# Design review: a nanobody against ribosomal protein uL1

The target was large ribosomal subunit protein uL1 from Methanoculleus marisnigri.

Target sequence: MVDKTSIQEAVKTALSKAPERKFKESVDITVNLRNIDMSQPKNRIDETIHLPNGFDNVKIAVLGKGDIVTQAKEVNVDLIIGPEEIERLGGEPREARKVAGEYRFFLAETAMMPLVGRYLGVRLGPRGRMPMPVPQGMDIRPIVQRLRSSVKIRTKDKKVFHTKVGTSGMEPEQIAENIDAVLHRVESVLESGTMNIHSVYVKTTMGPAVRVI

Starting nanobody, numbered sequentially rather than by an antibody scheme: EVQLVESGGGVVQPGRSLRLSCAASGFSFEFSTMHWVRQAPGKGLEWIGNIFPYQHAFYNPSLKSLVTISRDDSTNTLYLQMNSLRAEDTAIYYCARAREGGGYDYDLDSLYSWGKGTLVTVSS

Computed backbone of the complex, before any changes:
Amino acid sequence: MVDKTSIQEAVKTALSKAPERKFKESVDITVNLRNIDMSQPKNRIDETIHLPNGFDNVKIAVLGKGDIVTQAKEVNVDLIIGPEEIERLGGEPREARKVAGEYRFFLAETAMMPLVGRYLGVRLGPRGRMPMPVPQGMDIRPIVQRLRSSVKIRTKDKKVFHTKVGTSGMEPEQIAENIDAVLHRVESVLESGTMNIHSVYVKTTMGPAVRVI
Amino acid sequence: EVQLVESGGGVVQPGRSLRLSCAASGFSFEFSTMHWVRQAPGKGLEWIGNIFPYQHAFYNPSLKSLVTISRDDSTNTLYLQMNSLRAEDTAIYYCARAREGGGYDYDLDSLYSWGKGTLVTVSS
Repeated sequence: MVDKTSIQEAVKTALSKAPERKFKESVDITVNLRNIDMSQPKNRIDETIHLPNGFDNVKIAVLGKGDIVTQAKEVNVDLIIGPEEIERLGGEPREARKVAGEYRFFLAETAMMPLVGRYLGVRLGPRGRMPMPVPQGMDIRPIVQRLRSSVKIRTKDKKVFHTKVGTSGMEPEQIAENIDAVLHRVESVLESGTMNIHSVYVKTTMGPAVRVI
Repeated sequence: EVQLVESGGGVVQPGRSLRLSCAASGFSFEFSTMHWVRQAPGKGLEWIGNIFPYQHAFYNPSLKSLVTISRDDSTNTLYLQMNSLRAEDTAIYYCARAREGGGYDYDLDSLYSWGKGTLVTVSS
């Protein structure tokens, strides 16, 4: 188990090495794994993790029409598009790529899922951003609120992933709690737990990487 | 490691009710769409229903009046309530986890993780 105090010190170091800016930077971790065969899909990680200390830049898109749109507006989701726009994006590869890259989480009415697969699947699937299906009548407001404080960790065939764990304006203790939550989940998902973690680095967007493990 | 463990199966008389549980660990249960599937002796897999994150269940239309799926995200537990059991409900019952972006229909190939199943036998 990684000591939370050690994580906090690494975070403080990473923040201290970042140039002073007018704007907040992302704080990211990179987790390198070992002793695991990622060529086998069953060993790959694809998990959404709720972080104890949320941050403002998690962007959410809602795909649908009707009541889901009303709900999405109530909770200020960042993009709301309907079936006509989904089809249009299917013919606009550059714009579709931008949408797929900008928004972290997607929610879609169940009825929209075949349309999303057809027109946006090539952009969303490889990024691990296929929408969470929402059946008609489901209240999405609590899910959206929870996703605002969530990150997705995903390996493909590589023994590495990276994820955002905060912003430079957060207290180092809060960022350390988020990192601890991610590492605890990685331990619980993987067969050998802590033994599957080779190294962990933390950095700000413009700063140098600092070793946590 | 991902684990799904079904329990609550056994021998039950026709007309009775039975509640199955599925204890989940090693993944983000609260964000997962969960499913119940059964396999009667000598038959293929039959989808019973699913339940989406934050409560909304869908059911196989042929079973809709007989079953209720619920979840408790505080204990990471999925439930299947079965009422008015019949001999044809004899089966191994599995819980399963859908991939993100999948499992919103009958497509069993989109199910990512499966439990080992619990046997329910309905007989006099």

All structures and changes in binding described here were computed, and none was measured.

## Mutant 1

The starting design, as the current lead, received lysine in place of Arg97 and isoleucine in place of Gly102, both in CDR3. Arg97 had formed a salt bridge with target Glu47, while Gly102 had grazed target Pro133.

Following these swaps, the complex showed impaired predicted binding. No reliable pose emerged, and both were dropped. Lysine may have reproduced arginine's bridging geometry poorly, or isoleucine may have strained the loop.

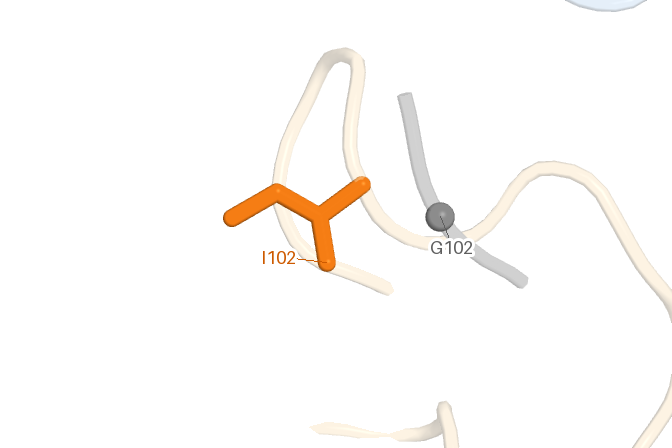
Isoleucine in place of Gly102, with the old side chain gray and the new one orange; target residues, blue in other close-ups, are too distant to appear. Here and below, any dashes link polar atoms that lie close in one sampled model; the discussion ignores those that don't recur across predictions.

## Mutant 2

Histidine went in place of Ser28 in CDR1, and methionine in place of Gly101 in CDR3. Ser28 had hydrogen-bonded to target Glu47, Arg185 and the Thr48 backbone. Gly101 had brushed target Met113, Met130, Pro131 and Pro133.

Introduced into the current lead, the pair impaired modelled binding and was discarded. The binder's placement was uncertain, but either larger side chain could have crowded its site.

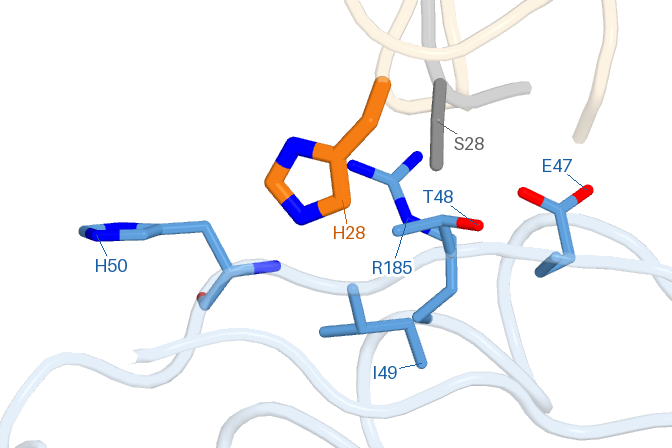
Histidine in place of Ser28, with target Glu47, Thr48 and Arg185.

## Mutant 3

CDR2 took serine in place of Phe52 and arginine in place of Tyr54. Phe52 had rested against target Pro133, Pro135 and Met138, and Tyr54 against target Pro142 and Ile143.

In silico, these swaps were expected to lower affinity, and neither was kept. The model offered no dependable contacts, though trading aromatic rings for polar groups plausibly left this hydrophobic surface poorly covered.

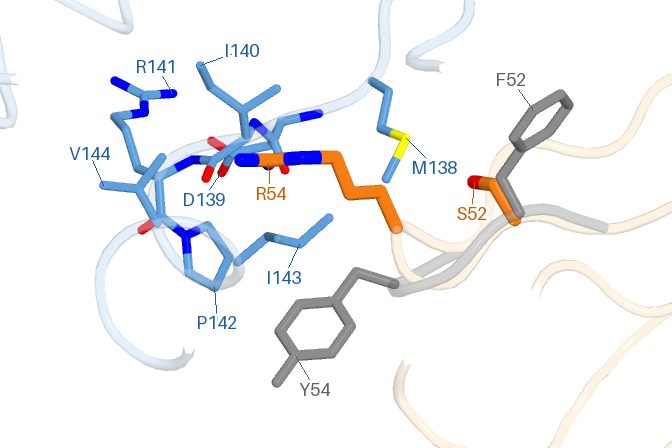
Serine in place of Phe52 and arginine in place of Tyr54, overlaid on the earlier pose beside target Met138, Pro142 and Ile143.

## Mutant 4

Tyrosine was tried in place of Glu30, a CDR1 residue that had lain against target Arg146 and formed a salt bridge with it.

Predicted affinity after this swap was reduced, so glutamate stayed. The pose was unresolved, but a neutral ring could not replace the charge pairing, which was the likely cost.

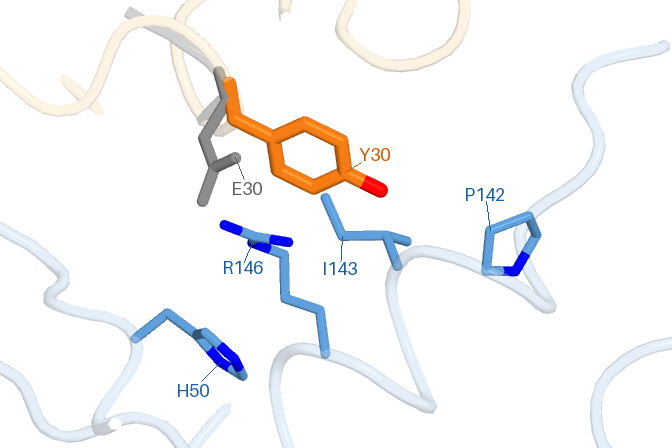
Tyrosine in place of Glu30, with target His50, Ile143 and Arg146.

## Mutant 5

This mutant had lysine in place of Glu30, the salt-bridge partner of target Arg146.

Carrying lysine, the binder was predicted to bind less well than the current lead and was set aside. It had no trustworthy pose. Repulsion from the arginine was possible, but the lost negative charge could explain both the lysine and tyrosine results.

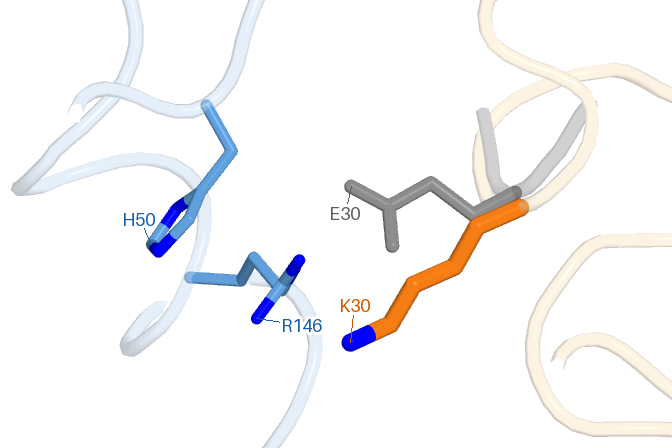
Lysine in place of Glu30, overlaid on the earlier pose beside target His50 and Arg146.

## Mutant 6

Leucine in place of Pro53 in CDR2 accompanied glycine in place of Arg97 and leucine in place of Gly101. Pro53 had lightly touched target Met132, Met138 and Ile143, Arg97 had paired with target Glu47, and Gly101 had skimmed the patch around target Met130.

The computed verdict was a probable impairment, and all three swaps were dropped. No clear pose was obtained. The missing salt bridge and altered loop flexibility were both plausible causes.

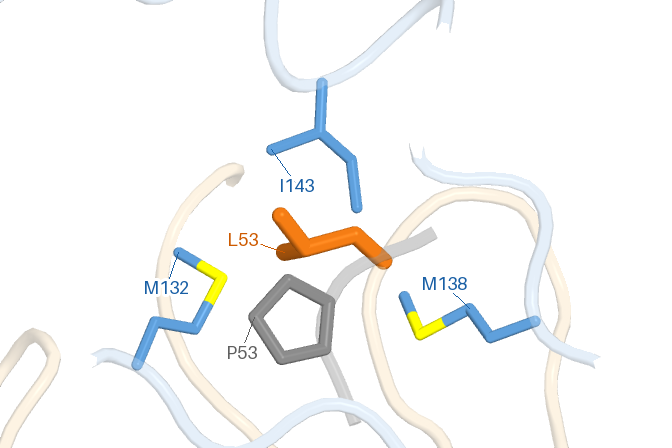
Leucine in place of Pro53, with target Met132, Met138 and Ile143.

## Mutant 7

CDR2 received leucine in place of Phe58, and CDR3 glutamine in place of Glu100 and serine in place of Gly102. Phe58 had leaned on target Pro135, and Gly102 had grazed target Pro133. Glu100 had hydrogen-bonded to target Thr48 and paired with target Lys152, but sat near the target's like-charged Asp46.

Following these swaps, the complex showed improved predicted binding, and this mutant became the current lead. Gln100 lay against target Asp46 and Thr48, its backbone hydrogen-bonding to the aspartate. Leu58 held no lasting contact, and Ser102 just reached target Met130. Binder Tyr54 traded target Pro142 for Met132, and the backbones of binder Gly26 and Phe27 bonded to target Ser188 and Arg185, respectively. Relief of charge repulsion may have contributed, but no swap was isolated.

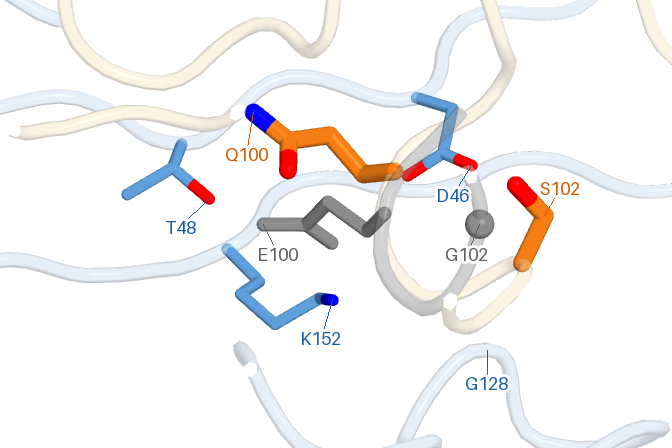
Glutamine in place of Glu100 and serine in place of Gly102, with target Asp46, Thr48, Gly128 and Lys152.

## Mutant 8

Tyrosine in place of His56 in CDR2 came with glutamate in place of Gln100. His56 had hydrogen-bonded to target Thr110 and lain along target Pro133, Val134 and Pro135. Gln100 had contacted target Asp46 and Thr48.

Introduced into the current lead, the pair boosted modelled binding and was carried forward. Tyr56 covered target Thr110 and Pro133. Glu100 hydrogen-bonded to the side chain and backbone of target Thr48, although its charge again lay near target Asp46. The larger ring or those bonds may have outweighed the repulsion.

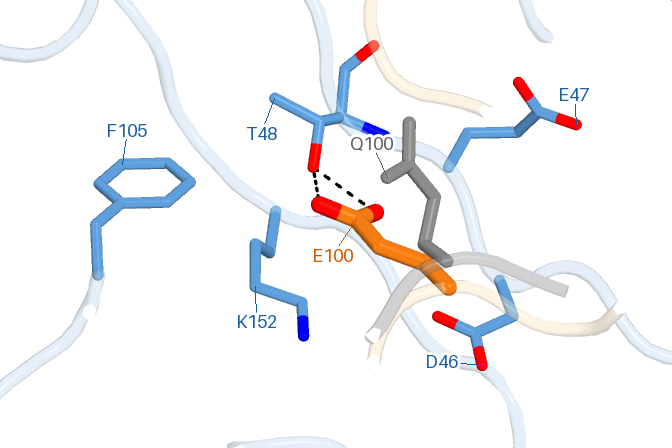
Glutamate in place of Gln100, with target Asp46, Thr48 and Lys152.

## Mutant 9

Phenylalanine went in place of both Tyr54 and Tyr56, and tyrosine in place of Arg99 in CDR3. Tyr54 had covered target Met132, Met138 and Ile143, and Tyr56 target Thr110 and Pro133. Arg99 had hydrogen-bonded to the backbone of target Pro41.

In silico, the combination was expected to lower affinity, and it was not kept. Both phenylalanines preserved the packing, whereas Tyr99 only brushed target Pro41 and Asp46. The lost arginine bond was a plausible cause, though the missing hydroxyls could also have mattered.

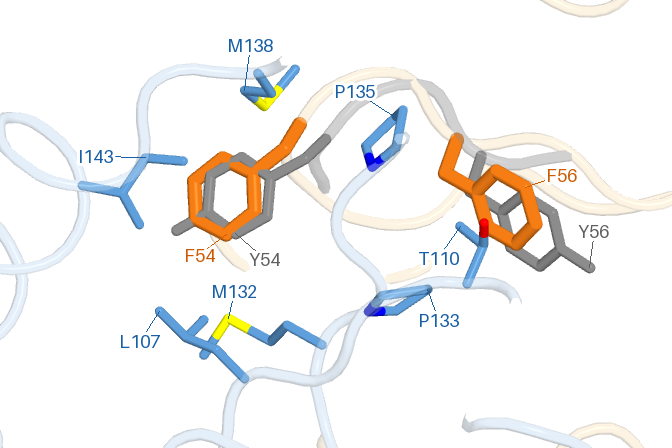
Phenylalanine in place of Tyr54 and Tyr56, with target Thr110, Met132, Pro133, Met138 and Ile143.

## Mutant 10

CDR3 took tryptophan in place of Tyr104, which had rested on target Met113 and Met130.

Predicted affinity after this swap was improved, making this mutant the current lead. Trp104 kept both methionine contacts, reached target Val116 and Pro131, and hydrogen-bonded to that proline's backbone. Binder Tyr56 also gained contact with target Met113. The broader indole probably filled this hydrophobic patch better while supplying a well-placed hydrogen-bond donor.

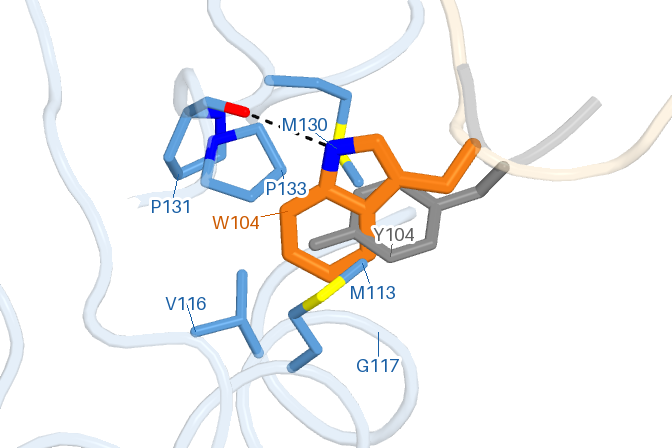
Tryptophan in place of Tyr104, with target Met113, Val116, Met130 and Pro131.

## Mutant 11

Serine in place of Arg97 was combined with proline in place of Gly101. Arg97 had bridged to target Glu47, and Gly101 by now shared a backbone hydrogen bond with target Met130.

Carrying both, the binder was predicted to bind far less well than the current lead and was discarded. Ser97 made no stable contact, and Pro101 merely skimmed target Met130, Pro131 and Lys152. Both polar links were gone, probably because serine was short and neutral and proline was rigid and lacked a backbone NH.

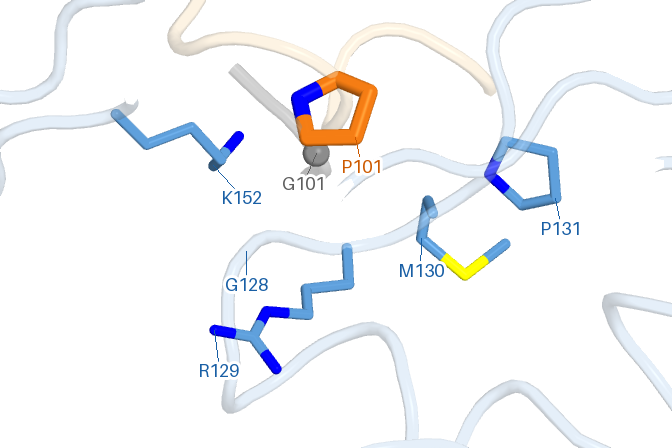
Proline in place of Gly101, with target Met130, Pro131 and Lys152.

## Mutant 12

CDR1 received leucine in place of Phe27, and CDR3 asparagine in place of Tyr112. Both rings had made only glancing contacts, Phe27 with target Glu47, Arg185 and Val189, and Tyr112 with target Lys42, Arg44, Asp46 and Glu47.

The prediction was a probable impairment, so neither swap stayed. Leu27 kept the light contacts, while Asn112 held none steadily. Binder Val2, Gly26 and Pro53 lost contacts as Tyr54 and Tyr56 gained others. These mixed changes did not clearly explain the result.

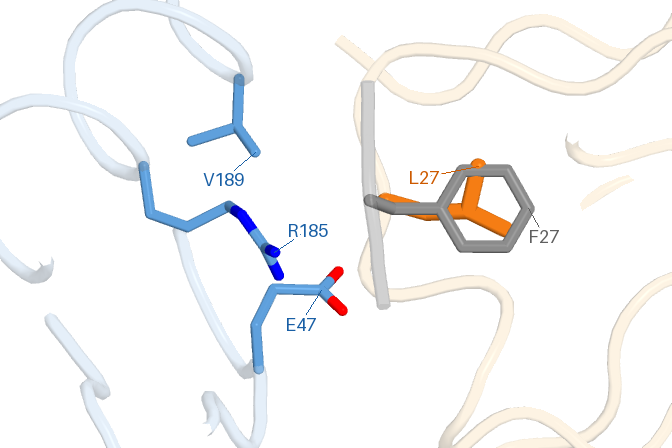
Leucine in place of Phe27, with target Glu47, Arg185 and Val189.

## Mutant 13

Threonine went in place of Arg97, the partner of target Glu47, and phenylalanine in place of Tyr112, which had brushed that same region.

Following these swaps, the complex showed severely impaired predicted binding, and both were dropped. The model settled on no reliable arrangement. Losing the salt bridge seemed a likelier cause than losing a peripheral hydroxyl, though the two were not separated.

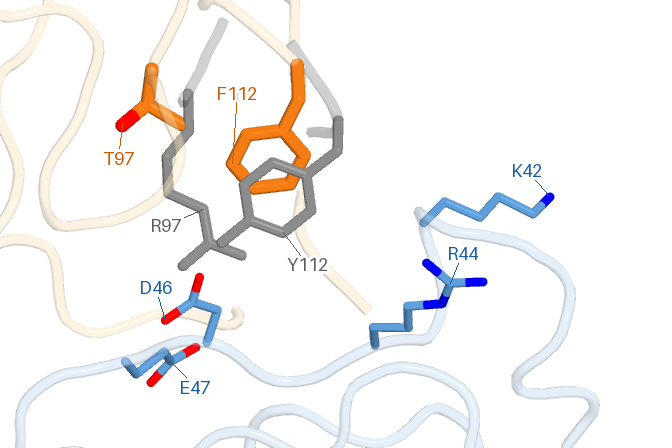
Threonine in place of Arg97 and phenylalanine in place of Tyr112, with target Lys42, Arg44, Asp46 and Glu47.

## Mutant 14

Arginine in place of Phe31 in CDR1 came with lysine in place of Arg99. Phe31 had nestled against target Thr48 and Leu147, and Arg99 had bonded to the backbone of target Pro41.

Introduced into the current lead, the pair sharply impaired modelled binding and was rejected. New contacts could not be assigned. Placing a charge against the target's leucine may have been costly, as may shortening the side chain at binder position 99.

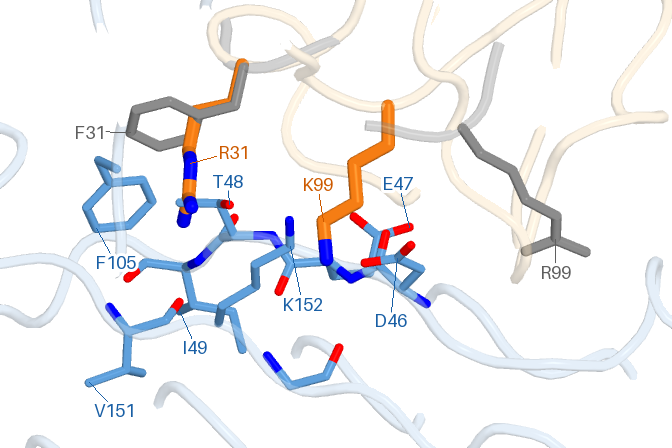
Arginine in place of Phe31 and lysine in place of Arg99, overlaid on the earlier pose beside target Asp46, Thr48 and Lys152.

## Mutant 15

CDR3 took glutamine in place of Glu100 and isoleucine in place of Tyr112. Glu100 had hydrogen-bonded to target Thr48 close to target Asp46, while Tyr112 had grazed that aspartate and its neighbours.

In silico, the swaps were expected to raise affinity, and both entered the current lead. Gln100 kept the bonds to target Thr48 and settled against target Asp46 and Glu47. Ile112 had no persistent contact, and the backbone of binder Phe27 regained its bond to target Arg185. The neutral amide plausibly preserved hydrogen bonding without repulsion. If so, mutant 8 had improved despite its glutamate, but position 100 was never varied alone.

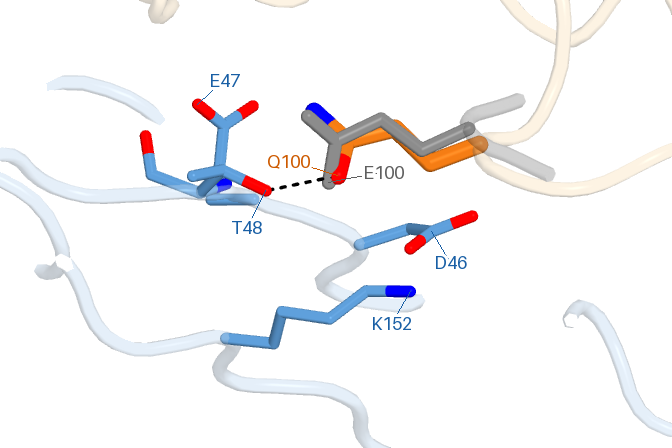
Glutamine in place of Glu100, with target Asp46, Glu47, Thr48 and Lys152.

## Mutant 16

CDR2 received phenylalanine in place of Pro53 and leucine in place of Tyr54. Both old residues had pressed on target Met132, and Tyr54 also on target Met138 and Ile143.

Predicted affinity after these swaps was greatly reduced, and neither was retained. The binder shifted, with Phe53 taking over target Met138 and Ile143 and Leu54 meeting target Pro142. Binder Tyr56 lost target Thr110 and Met113. The fit apparently depended on loop shape as well as hydrophobicity.

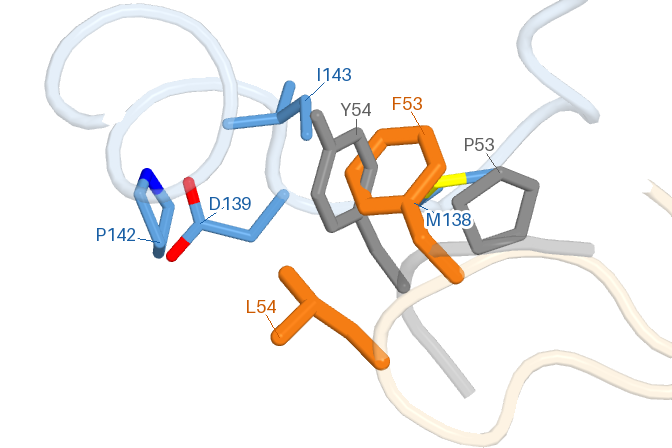
Phenylalanine in place of Pro53 and leucine in place of Tyr54, with the old binder overlaid on the new pose beside target Met138, Pro142 and Ile143.

## Mutant 17

Arginine alone went in place of Tyr54, whose ring had covered target Met132, Met138 and Ile143.

Carrying arginine, the binder was predicted to bind much more weakly than the current lead, so tyrosine stayed. No dependable pose emerged. As mutant 3 had suggested, a charged group probably suited this nonpolar patch poorly.

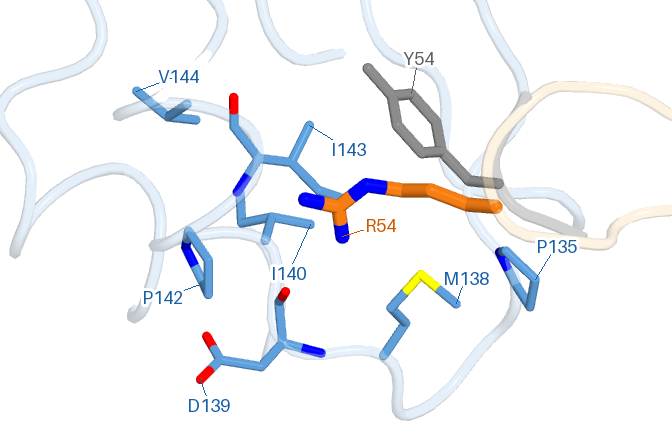
Arginine in place of Tyr54, overlaid on the earlier pose beside target Met138, Pro142 and Ile143.

## The resulting design and the target's preferences

Mutant 15 was the best overall, with far better predicted binding than the start and a confidently modelled interface. It differed from the start by Tyr56, Leu58, Gln100, Ser102, Trp104 and Ile112.

Final sequence: EVQLVESGGGVVQPGRSLRLSCAASGFSFEFSTMHWVRQAPGKGLEWIGNIFPYQYALYNPSLKSLVTISRDDSTNTLYLQMNSLRAEDTAIYYCARARQGSGWDYDLDSLISWGKGTLVTVSS

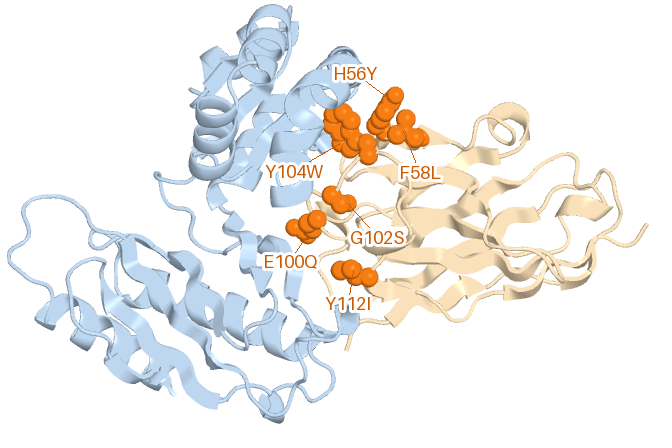
The whole final complex, with the target pale blue, the binder pale orange and side chains that differ from the start as orange spheres.

The predictions favored aromatic side chains over the target's methionine- and proline-rich surface. Single swaps supported binder Trp104, against target Met113, Val116, Met130 and Pro131, and binder Tyr54, against target Met132, Met138 and Ile143. Binder Phe31, Phe52, Pro53 and Tyr56 extended the packing, although their evidence came from combined swaps.

At the polar sites, the predictions favored an acid at binder position 30 for target Arg146 and, less directly, arginine at 97 for target Glu47. They also leaned toward a small hydrogen-bonding serine at binder position 28, a neutral amide at 100 and glycine at 101. Binder Leu58, Ser102 and Ile112 had no demonstrated role. The swaps to avoid were those that broke either remaining salt bridge, put charge at binder position 31 or 54, or added bulk at 28, 53 or 101.